The target was 4-diphosphocytidyl-2-C-methyl-D-erythritol kinase.

Target sequence: MMRIFSPAKINLFLHITGVRTDGYHDLQSVFRALDFGDYLEIKPTDGDQLVTLLGADHLTSSLDDNLIVKAAHALAKLHPERTTPITITLDKHIPTGAGLGGGSSNCAATLIALNELWQLGLSTKELIDVGASLGADVPFFIFAHAHRSDAIATGIGEILSSITLPSRAYLLLMPDAHLATAHFFKHAKLSKDSPLMDGLESKQASFERSLIAPFHNCFEVIAAEDSPSVKDALDYLHSLPSQSTPRMTGTGSAVFLPLSAEDLDHATRWQQGAPCRAIICHSLYGTKG

Starting minibinder: MKSKKAAIIHKITGVKKYLLIIQDDEELNEFLIESYSSKDFEKDPGMEPDNEFFTGDPENIPSFEEVLDNFMAKFGFEIDPDGQ

The two are predicted to dock like this:
């Protein structure tokens, strides 16, 4: 029996750059894993089904559409003689549609766990390649687990390199809103020409602690205009007496505020005053100083 | 406004995906590609795609078939014959 943590992520910034490598718009982001997430319990079973998934009935109309099940079948297709029937129980905490990467994280956790349980001997690169067929964000979670680090992502999100950041607490707000990506794509305020930032290690204070220009989330202004609940969550965080600036992760709807040492004395009160579901969580990786 | 759907399957892993390819109304050479693991996106307009990709051609307006073919070649997919 295996139990594995499936972390949420945030984007410390998210830029759509004007650089095109193969007709695609490139992005630049720093992905940070959180100690907030889901848990998967995976055990061998004696049944005829390759995978039985528990705790996910509400996520898709067919469990076969869940990325956890697809991950198991992808590995089984590649290594059919080493696979045995399993039961996976999902303890879900990451809200869907929140920009927190829950489905991709669950997928990555499944790949990592089954590589060990089925003794497949796949390298990190091989797991990342399988993960890429399941989703573009899946590689980040595999990479982060293997390197025990946050990551710089470029290209379309597939080019990953480690970045060492200070450990950080966050106030994370999860409004109940869903914003379709097509809505952002067509919006006149979407910035598609952010400059590619270099020297990110020396600029950490601006995108990790302070969350200030030129670093931004290009989707945030649109989400705030078009979603009252995202706007209310951001306005609440802006109203707090903190030196940090709030930011939306991904395409939303979740928003976060990095917490300074001074902020920690107030964090519980700030959480309790939030207009929506709110938690205090920490970066999963990072240095003390 | 204009869009096209496709069911695709990964050549190596056998992973099935469902694409929604959306052409920009103003910049006709620009496309959004949404990738889903479930057909439920057709019944649930609030369903979040697994991934989003922005693509375009500054010199030409590609057809939906050209956008789809380029995606499949880049990511290792082919048309899913069972997805009609």
């Amino acid at each position: 029996m295996m139990r594995i943590f499936s972390p949420a992520k945030i984007n410390l910034f998210l830029h759509i750059t004007g650089v095109r490598t193969d007709g695609y718009h490139d992005l630049q982001s720093v992905f940070r894993a959180l100690d907030f997430g889901d848990y998967l319990e995976i055990k061998p079973t004696d049944g005829d089904q390759l995978v039985t998934l528990l705790g996910a009935d509400h996520l898709t109309s067919s469990l076969d559409d869940n990325l956890i099940v697809k991950a198991a079948h992808a590995l089984a297709k590649l290594h059919p003689e080493r696979t045995t029937p399993i039961t996976i129980t999902l303890d879900k905490h990451i809200p869907t549609g929140a920009g927190l990467g829950g489905g991709s994280s669950n997928c990555a956790a499944t790949l990592i766990a089954l590589n060990e349980l089925w003794q497949l001997g796949l390298s990190t690169k091989e797991l990342i390649d399988v993960g890429a067929s399941l989703g573009a964000d899946v590689p980040f979670f595999i990479f982060a687990h293997a390197h025990r680090s946050d990551a710089i992502a470029t290209g379309i999100g597939e080019i990953l390199s480690s970045i060492t950041l200070p450990s950080r607490a966050y106030l994370l707000l999860m409004p109940d809103a869903h914003l379709a990506t097509a809505h952002f794509f067509k919006h006149a305020k979407l910035s598609k020409d952010s400059p590619l930032m270099d020297g990110l290690e020396s600029k950490q204070a601006s995108f990790e602690r302070s969350l200030i220009a030129p670093f931004h989330n290009c989707f945030e202004v649109i989400a705030a205009e078009d979603s009252p609940s995202v706007k209310d969550a951001l306005d609440y965080l802006h109203s707090l007496p903190s030196q940090s600036t709030p930011r939306m992760t991904g395409t939303g709807s979740a928003v976060f505020l990095p917490l300074s040492a001074e902020d920690l004395d107030h964090a519980t009160r700030w959480q309790q005053g939030a207009p929506c579901r709110a938690i205090i969580c920490h970066s999963l990786y990072g240095t003390k100083g | 406004m204009k869009s096209k759907k496709a069911a695709i399957i990964h050549k190596i892993t056998g992973v099935k995906k469902y694409l929604l390819i959306i052409q920009d109304d103003e910049e006709l050479n620009e496309f959004l590609i949404e990738s889903y693991s479930s057909k439920d996106f057709e019944k649930d307009p609030g369903m979040e795609p697994d991934n989003e990709f922005f693509t375009g051609d500054p010199e030409n307006i590609p057809s939906f078939e050209e956008v789809l073919d380029n995606f499949m070649a880049k990511f290792g997919f082919e048309i899913d014959p069972d997805g009609q």

Every structure here was predicted, and every change in binding was judged by computation rather than measured.

The first mutant, S38R, ranked worse than the starting design. In a binder loop, S38 had rested against the target's D65 and hydrogen-bonded to it, whereas arginine only grazed target S62. Despite its complementary charge, it was probably too long to replace a close-fitting hydroxyl.

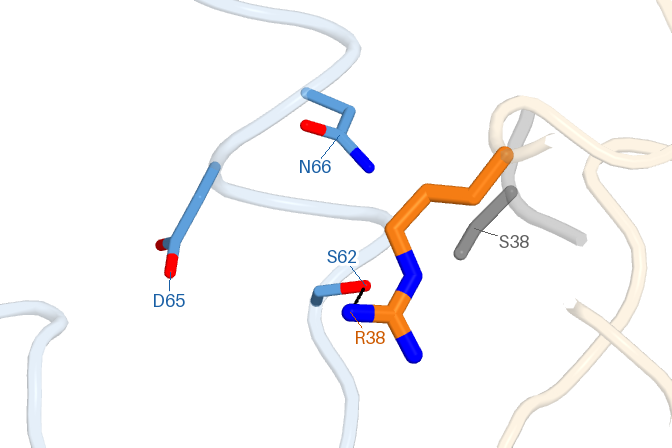
S38R is shown near target S62, D65 and N66, with the old side chain gray, the new one orange and target residues blue. Only one of the repeated predictions is pictured each time, with dashes for its possible hydrogen bonds; the description keeps to bonds found in a majority of the models.

K74Q, in the binder's second helix, was predicted to impair binding severely. Lysine had formed a salt bridge with target D22 while lying against target Y24. Glutamine instead hydrogen-bonded to target R20 and touched target I156, apparently a poor exchange for the charge pair.

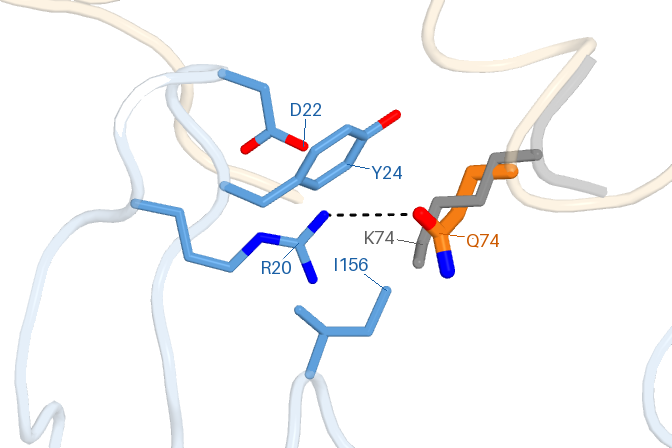
K74Q is shown with target R20, D22, Y24 and I156.

I22Q/N70E left the ranking about unchanged. Binder position 22, in the second strand, only brushed target A182 and F185 before and after, and position 70, in the second helix, stayed at the fringe of target D22. Both seemed too peripheral to matter much, and neither edit was kept.

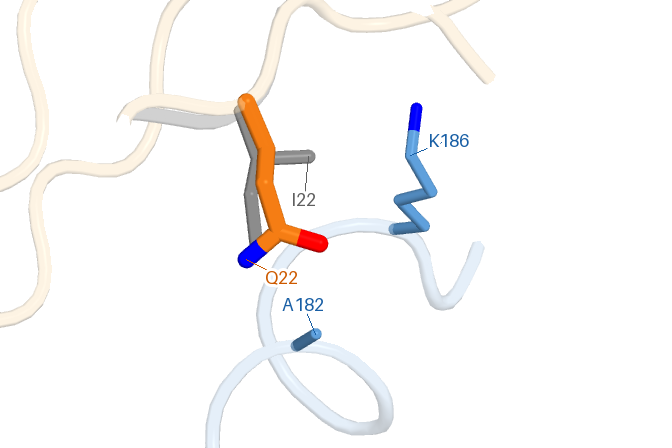
I22Q is shown beside target A182 and K186.

With K74M, the design was expected to be a much weaker binder. Methionine preserved the packing on target Y24 but could not pair with target D22. Since both uncharged replacements fared badly, the positive charge was probably what this position needed.

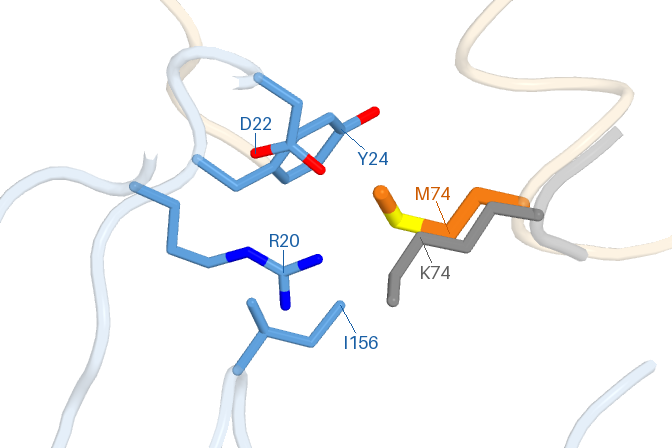
K74M is shown among target R20, D22, Y24 and I156.

D24N was predicted to improve binding and became the incumbent. In this binder loop, aspartate had leaned on target F185, and asparagine reached target K186 as well. A neutral amide may sit more comfortably beside an aromatic ring than a carboxylate does. Contacts also shifted elsewhere, with binder D50 meeting target L67 and binder D40 losing its hydrogen bond to target S61, so the cause may not have been purely local.

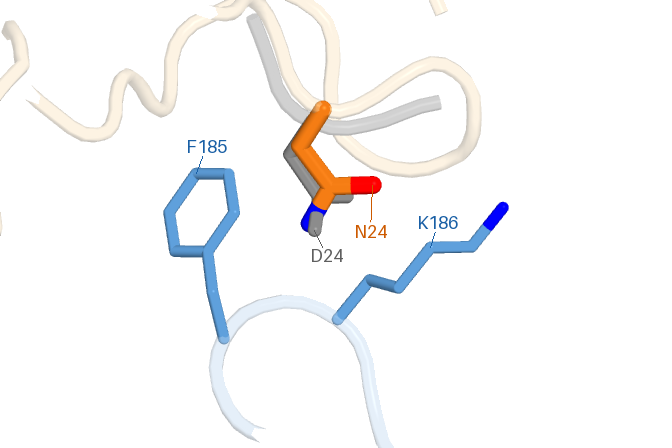
D24N is shown next to target F185 and K186.

The mutant E66Q ranked level with the incumbent and was set aside. Neither side chain at this site in the binder's second helix made lasting contact with the target.

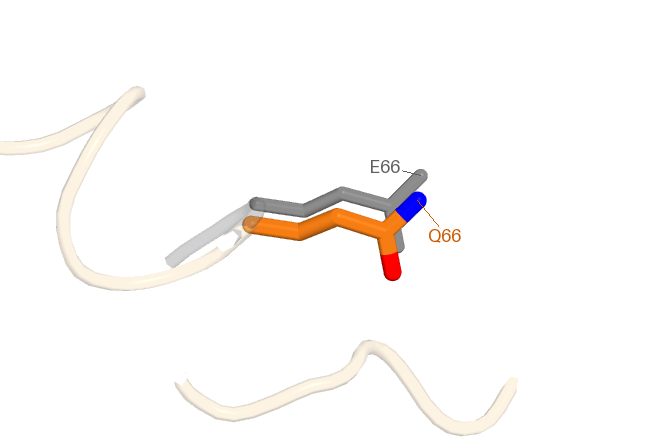
E66Q is shown with no target residue near enough to draw.

N51A/F54L, both in the binder's fourth strand, ranked better, and the pair joined D24N in the incumbent. Alanine still touched target A136, though it gave up asparagine's hydrogen bond to that backbone and its contact with target G135. Phenylalanine had reached a largely hydrophobic group of target residues, including I16, F185, L190 and F219. The smaller leucine lay against target H25, F185 and K192 and kept the backbone pairing with H25.

Elsewhere, binder N24 and D40 gained hydrogen bonds to the target backbone at F185 and S61, respectively. Smaller side chains may have let the binder settle more favorably, but neither edit could be credited alone.

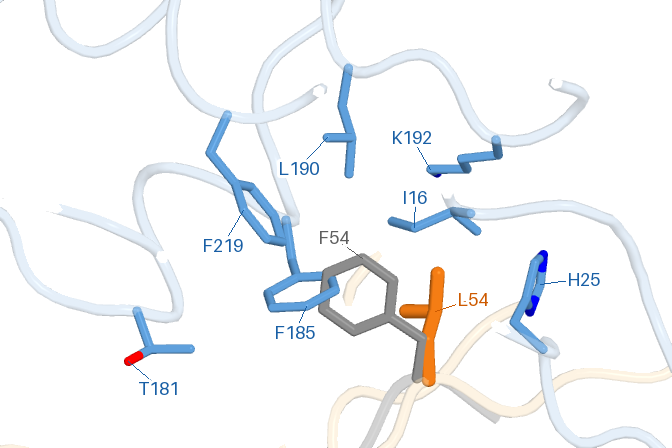
F54L is shown with target I16, H25, T181, F185, L190, K192 and F219.

V15I/E30L/F53M/L54I was predicted to impair binding greatly. In the binder's second strand, I15 added target S133 to the existing contact with L134. In the third, L30 replaced a salt bridge to target K192 with packing on K192 and F185. In the fourth, M53 kept target I156 but lost the aromatic contact with target Y24, while I54 moved toward target I16 and F219 and lost the backbone pairing with target H25. The whole binder shifted. Disruption of that pairing was a plausible cause, though the edits could not be separated.

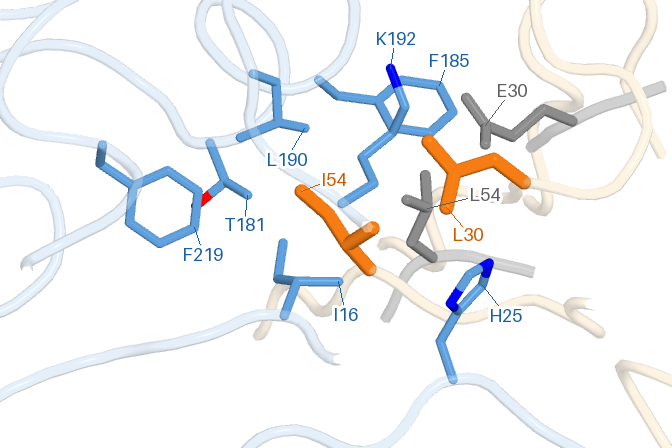
L54I and E30L are shown with target residues including I16, H25, F185, K192 and F219.

E52Q made no appreciable difference to predicted binding and was not adopted at this step. From the binder's fourth strand, glutamate and the similarly sized glutamine both lay against target T181 and F185, suggesting that the charge mattered little.

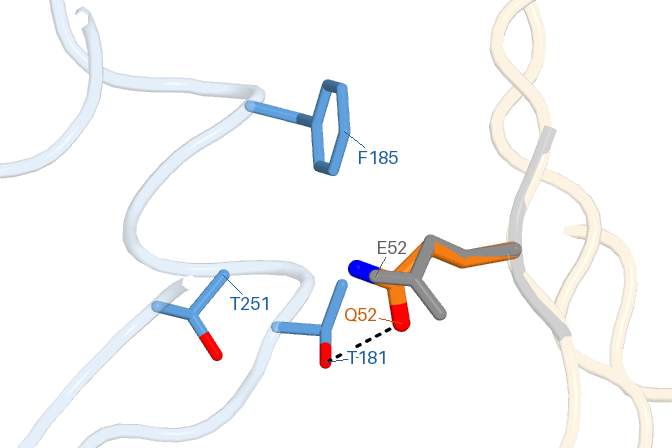
E52Q is shown near target T181, F185 and T251.

K17G/S37Y/D40Q/T55R ranked far worse, and the mutant could not be placed reliably on the target. In the incumbent, binder K17 (second strand), S37 (a loop), D40 (first helix) and T55 (fourth strand) had hydrogen-bonded to the target backbone at L134, D65, S61 and G23, respectively. Such bonds depend on reach and geometry, so removing or enlarging these side chains may have undone them, but no single edit could be blamed.

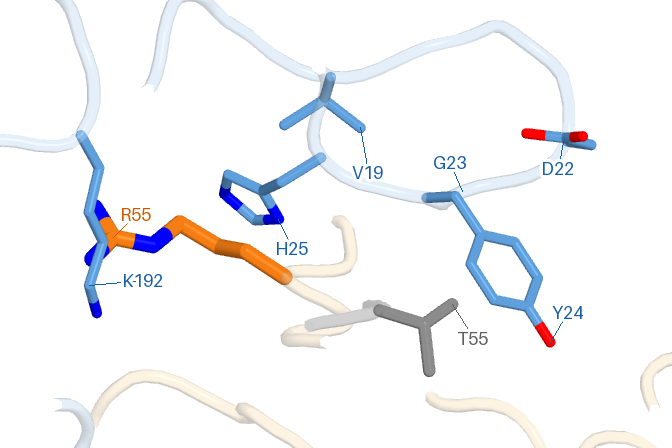
T55R is shown on the earlier design's pose, near target V19, D22, G23, Y24, H25 and K192.

K16V was expected to give a far weaker binder, and its placement on the target was also uncertain. Binder K16, in the second strand, had hydrogen-bonded to target K70 through its backbone. Valine could in principle do the same, so the contacts did not explain the loss.

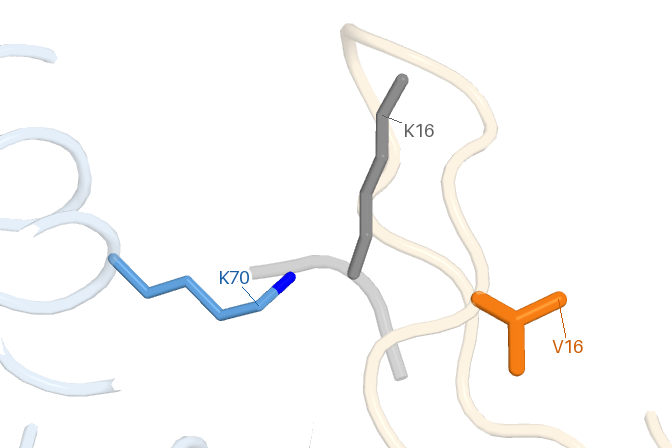
K16V is shown laid onto the earlier design's pose, beside target K70.

D50H/E52S, in the binder's fourth strand, was predicted to impair binding. Histidine retained aspartate's contact with target L67 and its backbone pairing with target A136, while serine scarcely reached target T181 and F185. Lost packing at position 52 would fit the earlier tolerance of glutamine, although histidine may have contributed too.

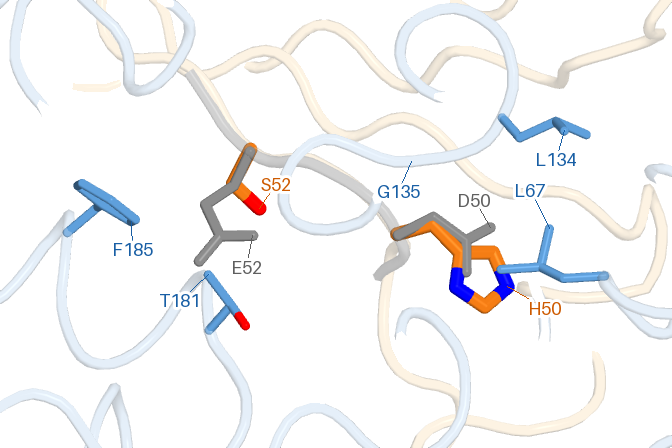
D50H and E52S are shown with target L67, L134, G135, T181 and F185.

For E59D, the ranking stayed about the same, and the incumbent stood. This binder loop position had no persistent target partner with either acidic side chain.

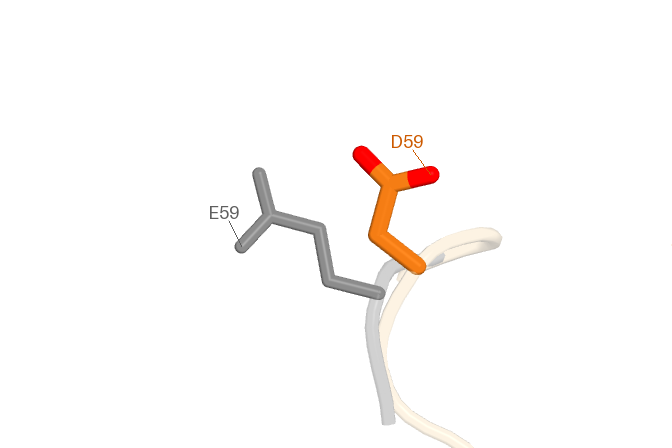
E59D is shown without target residues, none being close enough to draw.

K16E/E30I ranked worse than the incumbent. Binder E16 kept the backbone hydrogen bond to target K70 despite the charge reversal, while I30 traded the salt bridge with target K192 for contact with target F185. Binder E27 picked up a salt bridge to K192 instead. Both mutants with a hydrophobic residue at position 30 had now lost ground, hinting that glutamate suited it, though each carried other edits.

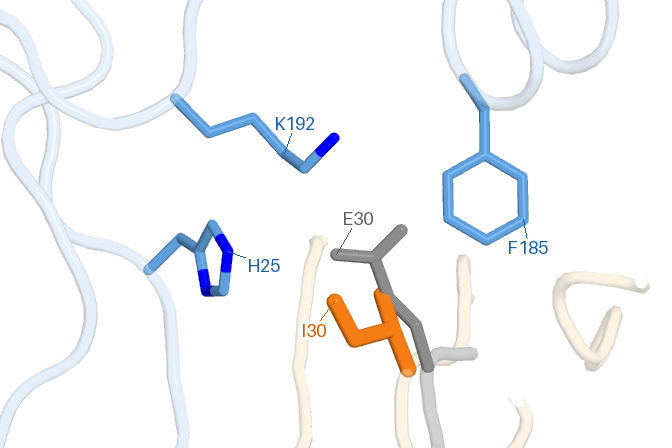
E30I is shown beside target H25, F185 and K192.

S3T/K39R/E52Q/S63T was expected to be a stronger binder and became the incumbent. Binder positions 3 (first strand) and 63 (a loop) had no stable target contact before or after, and position 39 (first helix) only skimmed target D65 with either side chain. Q52 now hydrogen-bonded to target T181 and left target F185, which binder E30 took up, while binder N24 lost its hydrogen bond to that residue's backbone. Because E52Q alone had changed little, the gain presumably involved the other edits or their combination, in a way the contacts did not reveal.

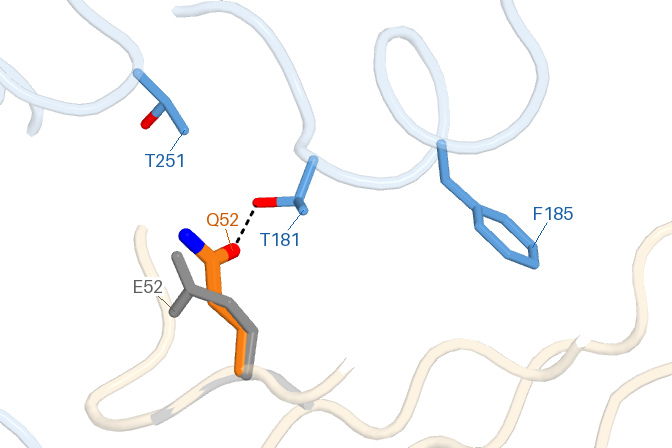
E52Q is shown with target T181, F185 and T251.

That mutant was the best design overall. It carried S3T/D24N/K39R/N51A/E52Q/F54L/S63T, ranked far better than the start and had a confidently predicted interface.

Final sequence: MKTKKAAIIHKITGVKKYLLIIQNDEELNEFLIESYSSRDFEKDPGMEPDAQFLTGDPENIPTFEEVLDNFMAKFGFEIDPDGQ

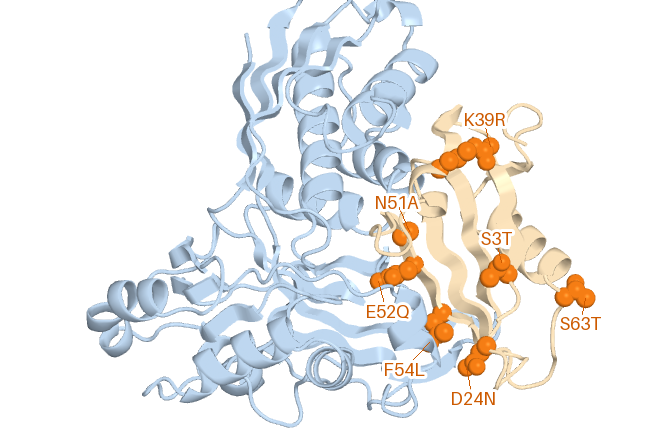
The final complex is shown with the target pale blue, the binder pale orange and side chains that differ from the start as orange spheres.

The predictions favored a binder whose fourth strand paired with the target backbone, joining binder D50, L54 and G56 to target A136, H25 and G23. Hydrophobic packing surrounded it, with binder F53 and F75 on target Y24 and I156, and binder L32 and L54 on target F185. Alanine at 51 and leucine at 54 were favored as a pair.

Among the binder's polar positions, single edits supported a positive lysine at 74 for target D22, a small hydroxyl at 38 for target D65, and a neutral amide at 24 beside target F185. Less directly, the predictions favored glutamate at 30 for target K192, a side chain of glutamine or glutamate length at 52 for target T181, and retaining K17, S37, D40 and T55. They argued against neutralizing position 74, placing arginine at 38 or valine at 16, and, more tentatively, against shortening 52 or disturbing the backbone pairing at 54.